Editing a Minibinder Against Catechol 2,3-Dioxygenase

The target is bacterial Catechol 2,3-dioxygenase.

Target sequence: MKKSFIKKIDHLVLTTSDCNRFLDFYEKLGFIIKKEIHRAEMFAGDFKINVHYLGNELQPHALNVQVGSGDLCFEISGDLMEFKEFIEKQGIVVEEGIVCRHGVVGEMYSIYLRDPEGNLLEFSSYDIEKNIHY

Starting binder sequence: GNPYLERLLDEAEELLDSVEENGLEDLDEEELAYGVSAPFEDEDGEVTYGSVYIEFDEDMSEEEIQEVIDEARAKIREMRRRQ

Every structure and outcome described here is computed by a structure prediction model; nothing has been measured at the bench.

1. The first candidate carries Y4→G/R7→E/L8→M/P39→E, three edits in helix 1 and one in strand 1. Computed binding drops sharply, and the incumbent stays. Y4 had rested on the target's F43 and hydrogen-bonded to the backbone of its G45, while L8 covered the target's K34 and F43. The model no longer places this candidate with confidence, so its new contacts can't be read. Glycine has no side chain to cover F43, which may contribute.

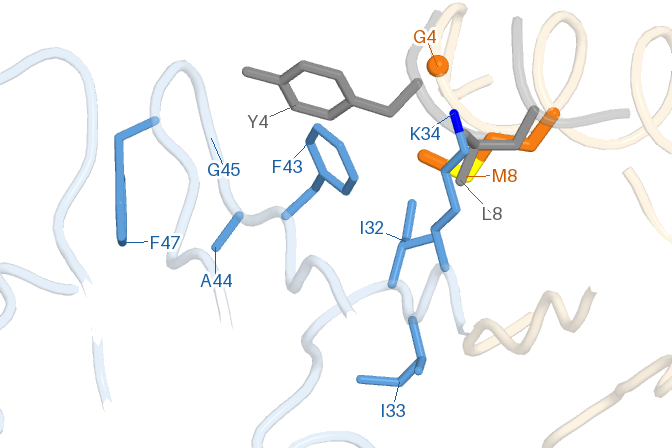
Y4→G and L8→M beside the target's K34, F43 and G45, with old side chains gray, new ones orange and the target's residues blue. Dashes in these pictures mark polar contacts in a single prediction; a bond that most other predictions lack is treated as absent in the text.

2. The next candidate is L5→F/G35→I/V47→W/Y49→H, spread over helix 1 and both strands. Computed binding hardly moves, so the incumbent stays. F5 now reaches the target's I32, I35 adds side-chain contact with K35, and W47 touches G30 as well as F86. Against that, H49 gives up Y49's contact with the target's K28 and its hydrogen bond to Q90. The gains and losses may roughly cancel.

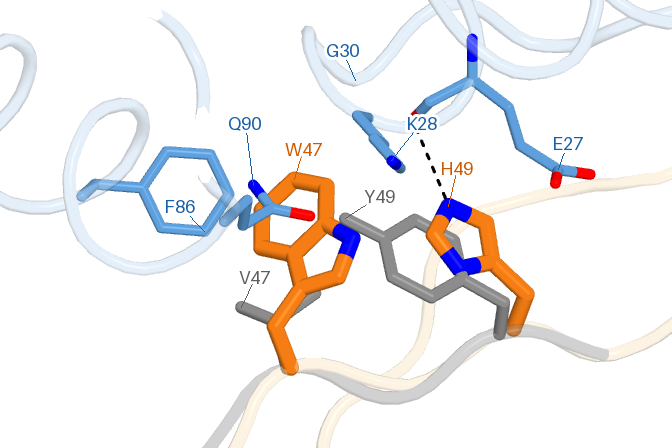
V47→W and Y49→H in strand 2, near the target's E27, K28, F86 and Q90.

3. This candidate combines E11→D in helix 1 with G35→S in strand 1. It is computed to be about as favorable as the incumbent, which is kept. S35 preserves the backbone pairing with the target's K35. D11 loses E11's salt bridge with K34, perhaps because aspartate is shorter. Elsewhere, Y4 picks up contact with the target's D46, which may help offset the loss.

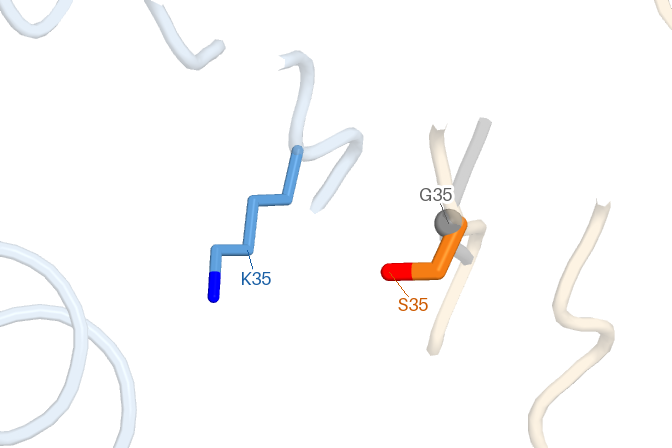
G35→S in strand 1, beside the target's K35.

4. Here the edits are E30→N, in the loop before strand 1, and V47→I in strand 2. Computed binding stays level, and neither edit is carried forward. E30 had leaned on the target's H38; N30 hydrogen-bonds to it instead. I47 still covers F86, as V47 did. Both replacements keep a suitable partner, polar for H38 and greasy for F86, which fits the flat result.

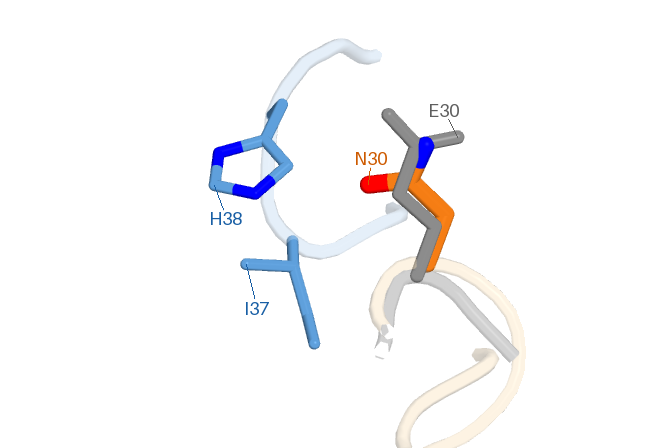
E30→N in the loop, near the target's I37 and H38.

5. The edits are Y4→K in helix 1, E29→D/E30→D in the loop and A33→P at the start of strand 1. Computed binding goes down; the incumbent remains. K4 still touches the target's F43 but loses the hydrogen bond to the backbone of G45. D30 has little contact left with H38, while P33 keeps A33's place against I37. Lysine's lack of an aromatic ring for F43 is one possible reason.

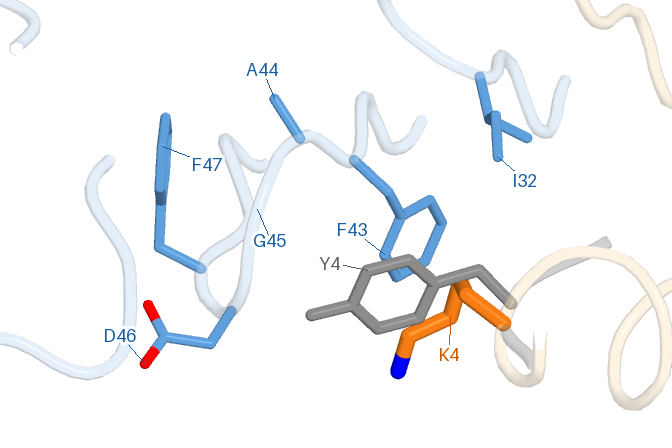
Y4→K in helix 1, with the target's F43, G45 and D46.

6. Now Y4→L/L8→R in helix 1 joins P39→D in strand 1 and Y49→K in strand 2. The set is computed to be unfavorable, and the incumbent stays. L4 touches the target's I32, F43 and A44 but cannot replace tyrosine's hydrogen bond to G45's backbone. K49 gains salt bridges with the target's D24 and E27. D39, however, sits against E27, where two negative charges probably repel.

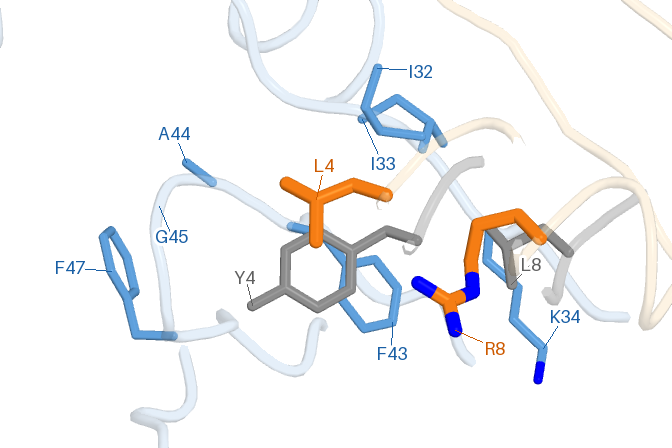
Y4→L and L8→R in helix 1, around the target's I32, K34 and F43.

7. Two aspartates are tried together: L8→D in helix 1 and S37→D in strand 1. Computed binding falls steeply, leaving the incumbent in place. L8 had covered the target's K34 and F43; S37 had hydrogen-bonded to E27 and paired through its backbone with I33. The model gives no trustworthy placement for the pair. A negative charge at 37 would probably be unwelcome near the target's E27, though the edits are not separated.

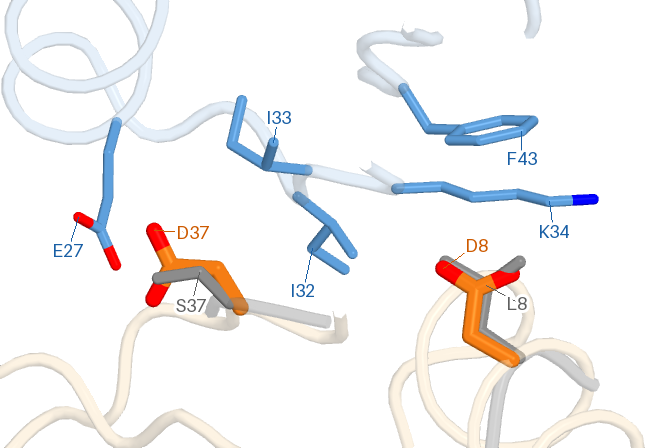
L8→D and S37→D laid onto the earlier design's pose, near the target's E27, K34 and F43.

8. This candidate swaps two tyrosines for tryptophan, Y4→W in helix 1 and Y34→W in strand 1. Computed binding is essentially unchanged, and the incumbent is kept. W4 retains the contact with the target's F43 and the hydrogen bond to G45's backbone, and adds D46. W34 stays on K34 and extends to E36. Both positions remain aromatic, which may be why so little changes.

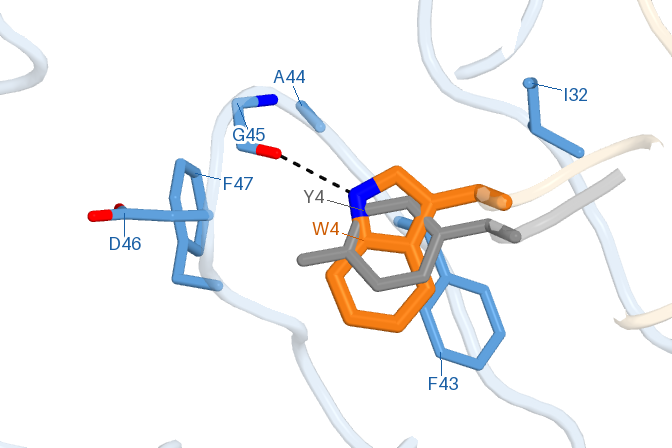
Y4→W in helix 1, with the target's F43, G45 and D46.

9. The edits are N2→V near the start of the chain, Y4→I in helix 1 and A33→W/P39→L in strand 1. Computed binding goes down, so none is kept. V2 loses N2's contact with the target's I32. I4 still meets F43 but, having no polar group, drops the hydrogen bond to G45's backbone. W33 shifts from I37 to K35 and E36, while L39 keeps G30 and adds F86.

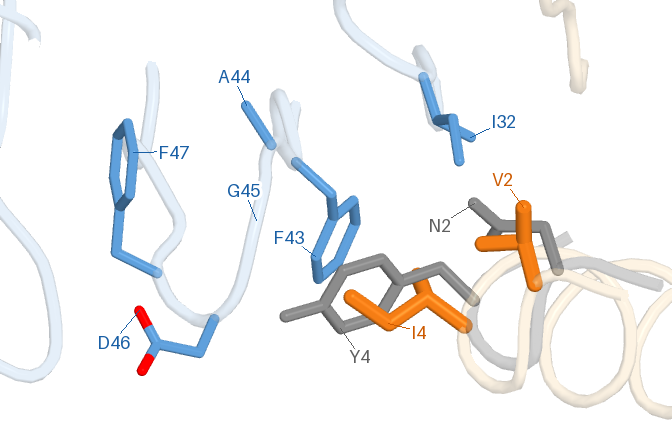
N2→V and Y4→I, near the target's I32, F43 and G45.

10. Y4→H in helix 1 is paired with G35→S in strand 1. Computed binding goes up, and this candidate becomes the incumbent, carrying H4 and S35 forward. H4 keeps tyrosine's contact with the target's F43 and its hydrogen bond to G45's backbone; S35 keeps the backbone pairing with K35. Nearby, E30 gains a hydrogen bond to I37's backbone, despite sitting close to the like-charged E36. The edited positions' contacts don't explain the gain, and neither edit was tested alone.

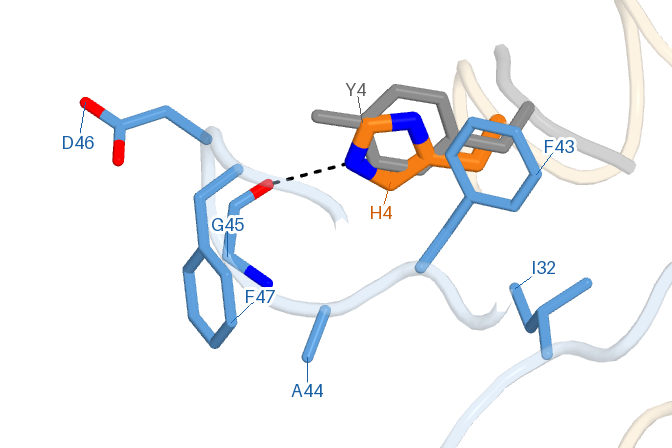
Y4→H in helix 1, with the target's F43, A44 and G45.

11. On the new incumbent, L8→R in helix 1 joins E31→D in the loop. Computed binding drops sharply; the incumbent stays. R8 still lies against the target's K34 and F43, but arginine brings a positive charge next to the positive K34, a likely penalty. D31 comes near the target's E36, another like-charged pair, and E30 loses its contact with R39.

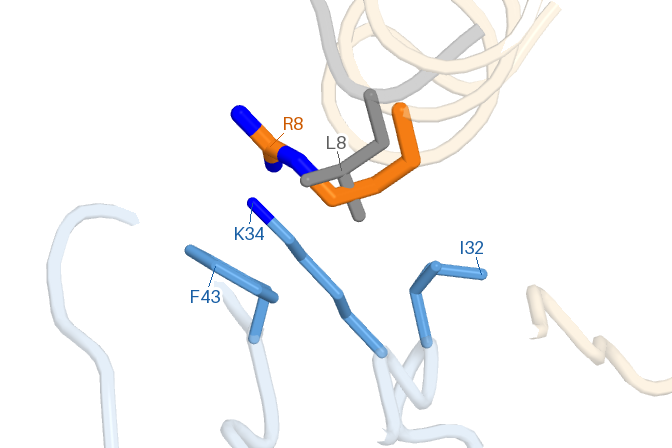
L8→R in helix 1, beside the target's I32, K34 and F43.

12. Four edits arrive together: N2→L, H4→D in helix 1, E29→L in the loop and A38→L in strand 1. The result is computed to be strongly unfavorable, and all four are dropped. N2 and A38 had both touched the target's I32, and H4 had covered F43. No reliable placement is predicted, so the new contacts are unknown. Aspartate offers F43 no aromatic ring, one plausible factor among several.

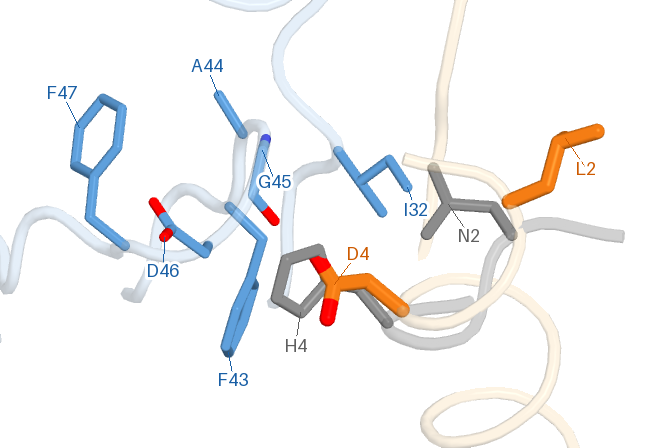
N2→L and H4→D, near the target's I32, F43 and G45.

13. Larger aromatics dominate this candidate: L5→F/L8→F in helix 1 and Y49→W in strand 2, with E29→R in the loop. Computed binding falls a long way, and the incumbent holds. F5 and F8 both gain contact with the target's I32, and W49 adds F86 while losing the hydrogen bond to Q90. E30 also loses contact with E36 and R39. These contacts don't account for so large a drop.

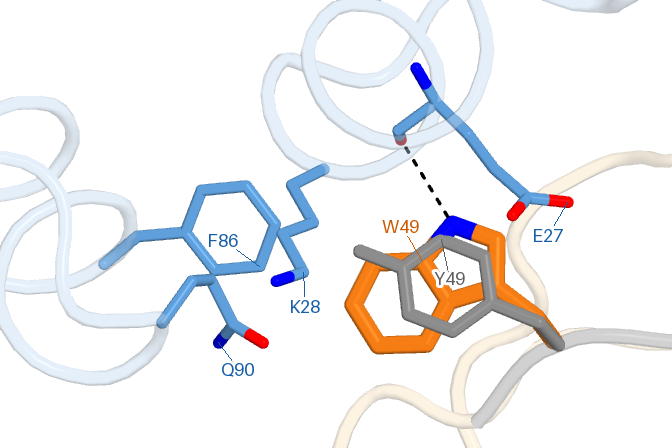
Y49→W in strand 2, with the target's E27, F86 and Q90.

14. This set is H4→Y/E11→S in helix 1, E30→P in the loop and Y34→R in strand 1. Computed binding goes down, and the incumbent is unchanged. Y4 gains contact with the target's D46, and R34 forms a salt bridge with E36. But S11 loses the salt bridge with K34, and P30 loses nearly all of E30's contacts. Proline's side chain cannot replace glutamate's hydrogen bonds to I37 and H38, a likely cost.

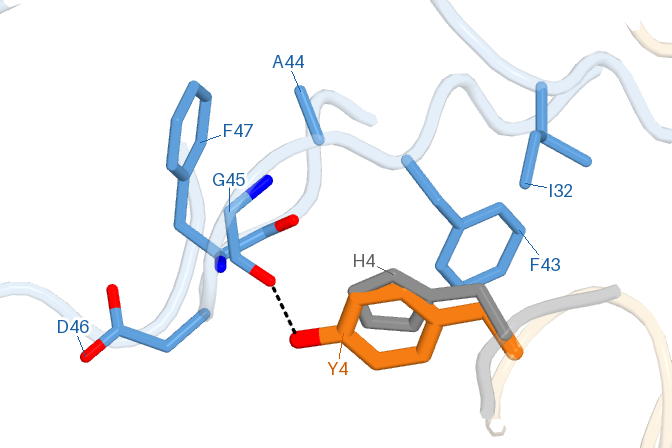
H4→Y in helix 1, with the target's F43, G45, D46 and F47.

15. L8→I in helix 1 is combined with A38→W in strand 1. Computed binding drops sharply, so neither is adopted. I8 keeps the target's F43 but loses K34. W38 still touches I32, as A38 did, yet P39 loses G30 and Y49 loses its hydrogen bond to E27's backbone. Tryptophan is far bulkier than alanine and may crowd this spot.

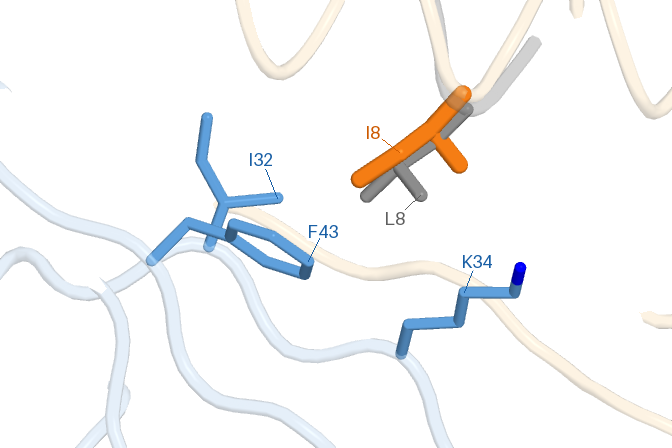
L8→I in helix 1, beside the target's I32, K34 and F43.

16. The edits are A33→G/P39→L in strand 1, Y49→R in strand 2 and E62→K in helix 2. Computed binding goes up, and all four edits enter the new incumbent. R49 forms a salt bridge with the target's E27, a natural match of opposite charges. L39 moves from G30 to E27 and K28, and G33 pairs through its backbone with I37. K62, like E62, has no steady contact. The edits' shares can't be separated.

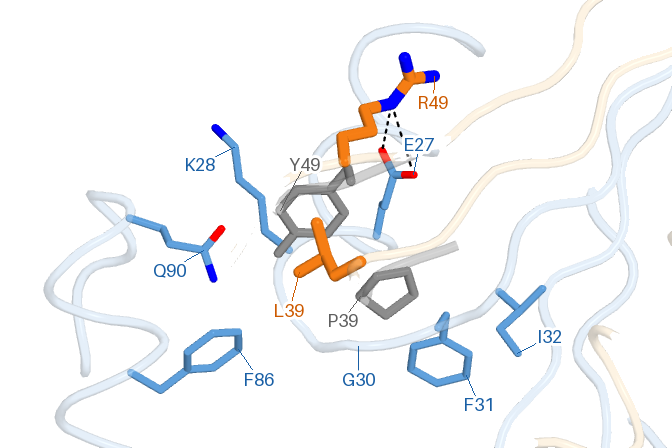
P39→L and Y49→R, near the target's E27, K28 and G30.

17. Built on that incumbent, this candidate has R7→Q/L8→F in helix 1, A38→L in strand 1 and R49→Y in strand 2. It is computed to be far less favorable, and the incumbent stays. F8 and L38 keep their predecessors' contacts, and F8 adds the target's I32. Y49 still touches E27 but, being uncharged, loses the salt bridge. That may matter, though it hardly explains the whole fall.

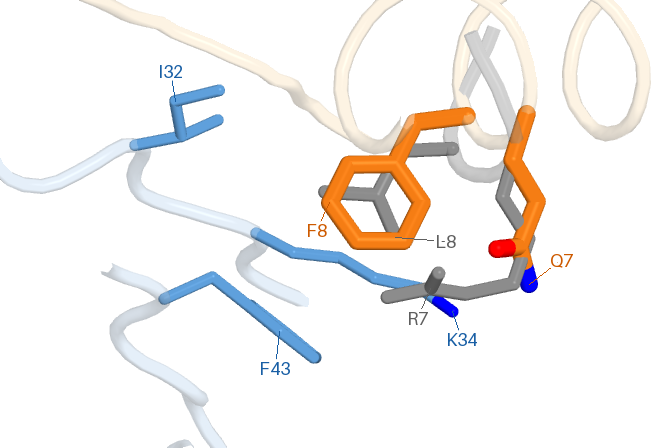
R7→Q and L8→F in helix 1, near the target's I32, K34 and F43.

18. The edits are L5→E/E11→D in helix 1 and Y34→F/S35→A in strand 1. Computed binding goes down, and the incumbent is retained. F34 still covers the target's K34 and E36, and A35 keeps the backbone pairing with K35. D11 loses the salt bridge with K34. E5 remains against I32, where a charged group is probably a poorer match than leucine.

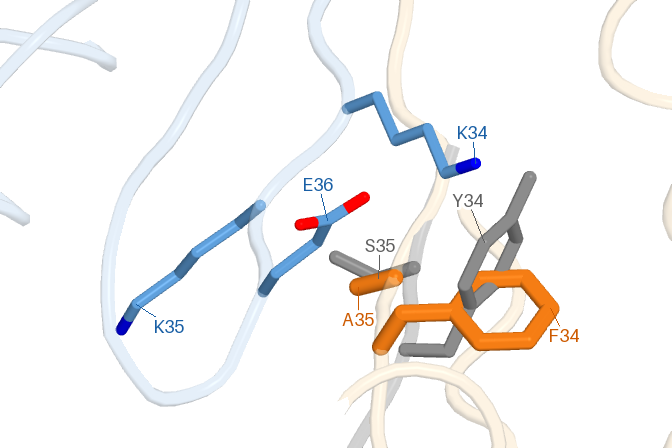
Y34→F and S35→A in strand 1, beside the target's K34, K35 and E36.

The overall best is candidate 16, computed to bind better than the starting design. It differs from the start by Y4→H/A33→G/G35→S/P39→L/Y49→R/E62→K.

Final binder sequence: GNPHLERLLDEAEELLDSVEENGLEDLDEEELGYSVSALFEDEDGEVTRGSVYIEFDEDMSKEEIQEVIDEARAKIREMRRRQ

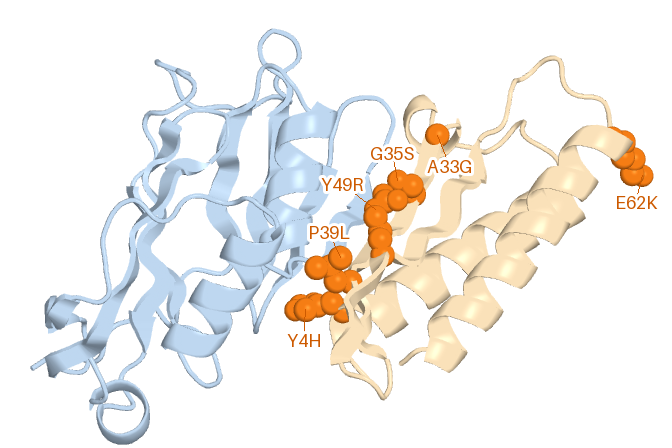
The whole final complex, with the target pale blue, the binder pale orange and the side chains that differ from the start as orange spheres.

What this target wants from a binder, according to the predictions, starts with helix 1. Position 4 favors an aromatic side chain that covers the target's F43 and hydrogen-bonds to G45's backbone: histidine, tyrosine and tryptophan all manage this, while glycine, lysine, leucine, isoleucine and aspartate all appear in sets that lose. Position 8 favors leucine against K34 and F43. Every replacement there coincides with a drop, though always alongside other edits.

In strand 1, small A38 beside the target's I32 looks worth keeping, since leucine and tryptophan appear only in sharply worse sets. Position 39 should avoid acids near E27; leucine there has both lost and won, depending on its company. At position 35, serine keeps the backbone pairing with K35, as several other residues do.

In strand 2, position 49 favors arginine facing E27, but charge alone doesn't settle it, because lysine also made that salt bridge in a losing set. Position 47 needs a greasy side chain over F86, and valine, isoleucine and tryptophan all seem to serve.

In the loop, position 30 favors a polar side chain that can reach H38, such as glutamate or asparagine. E11's salt bridge with K34 is reasonable to keep, but losing it made no clear difference in candidate 3. Since most edits came in groups, these are leanings to test one at a time.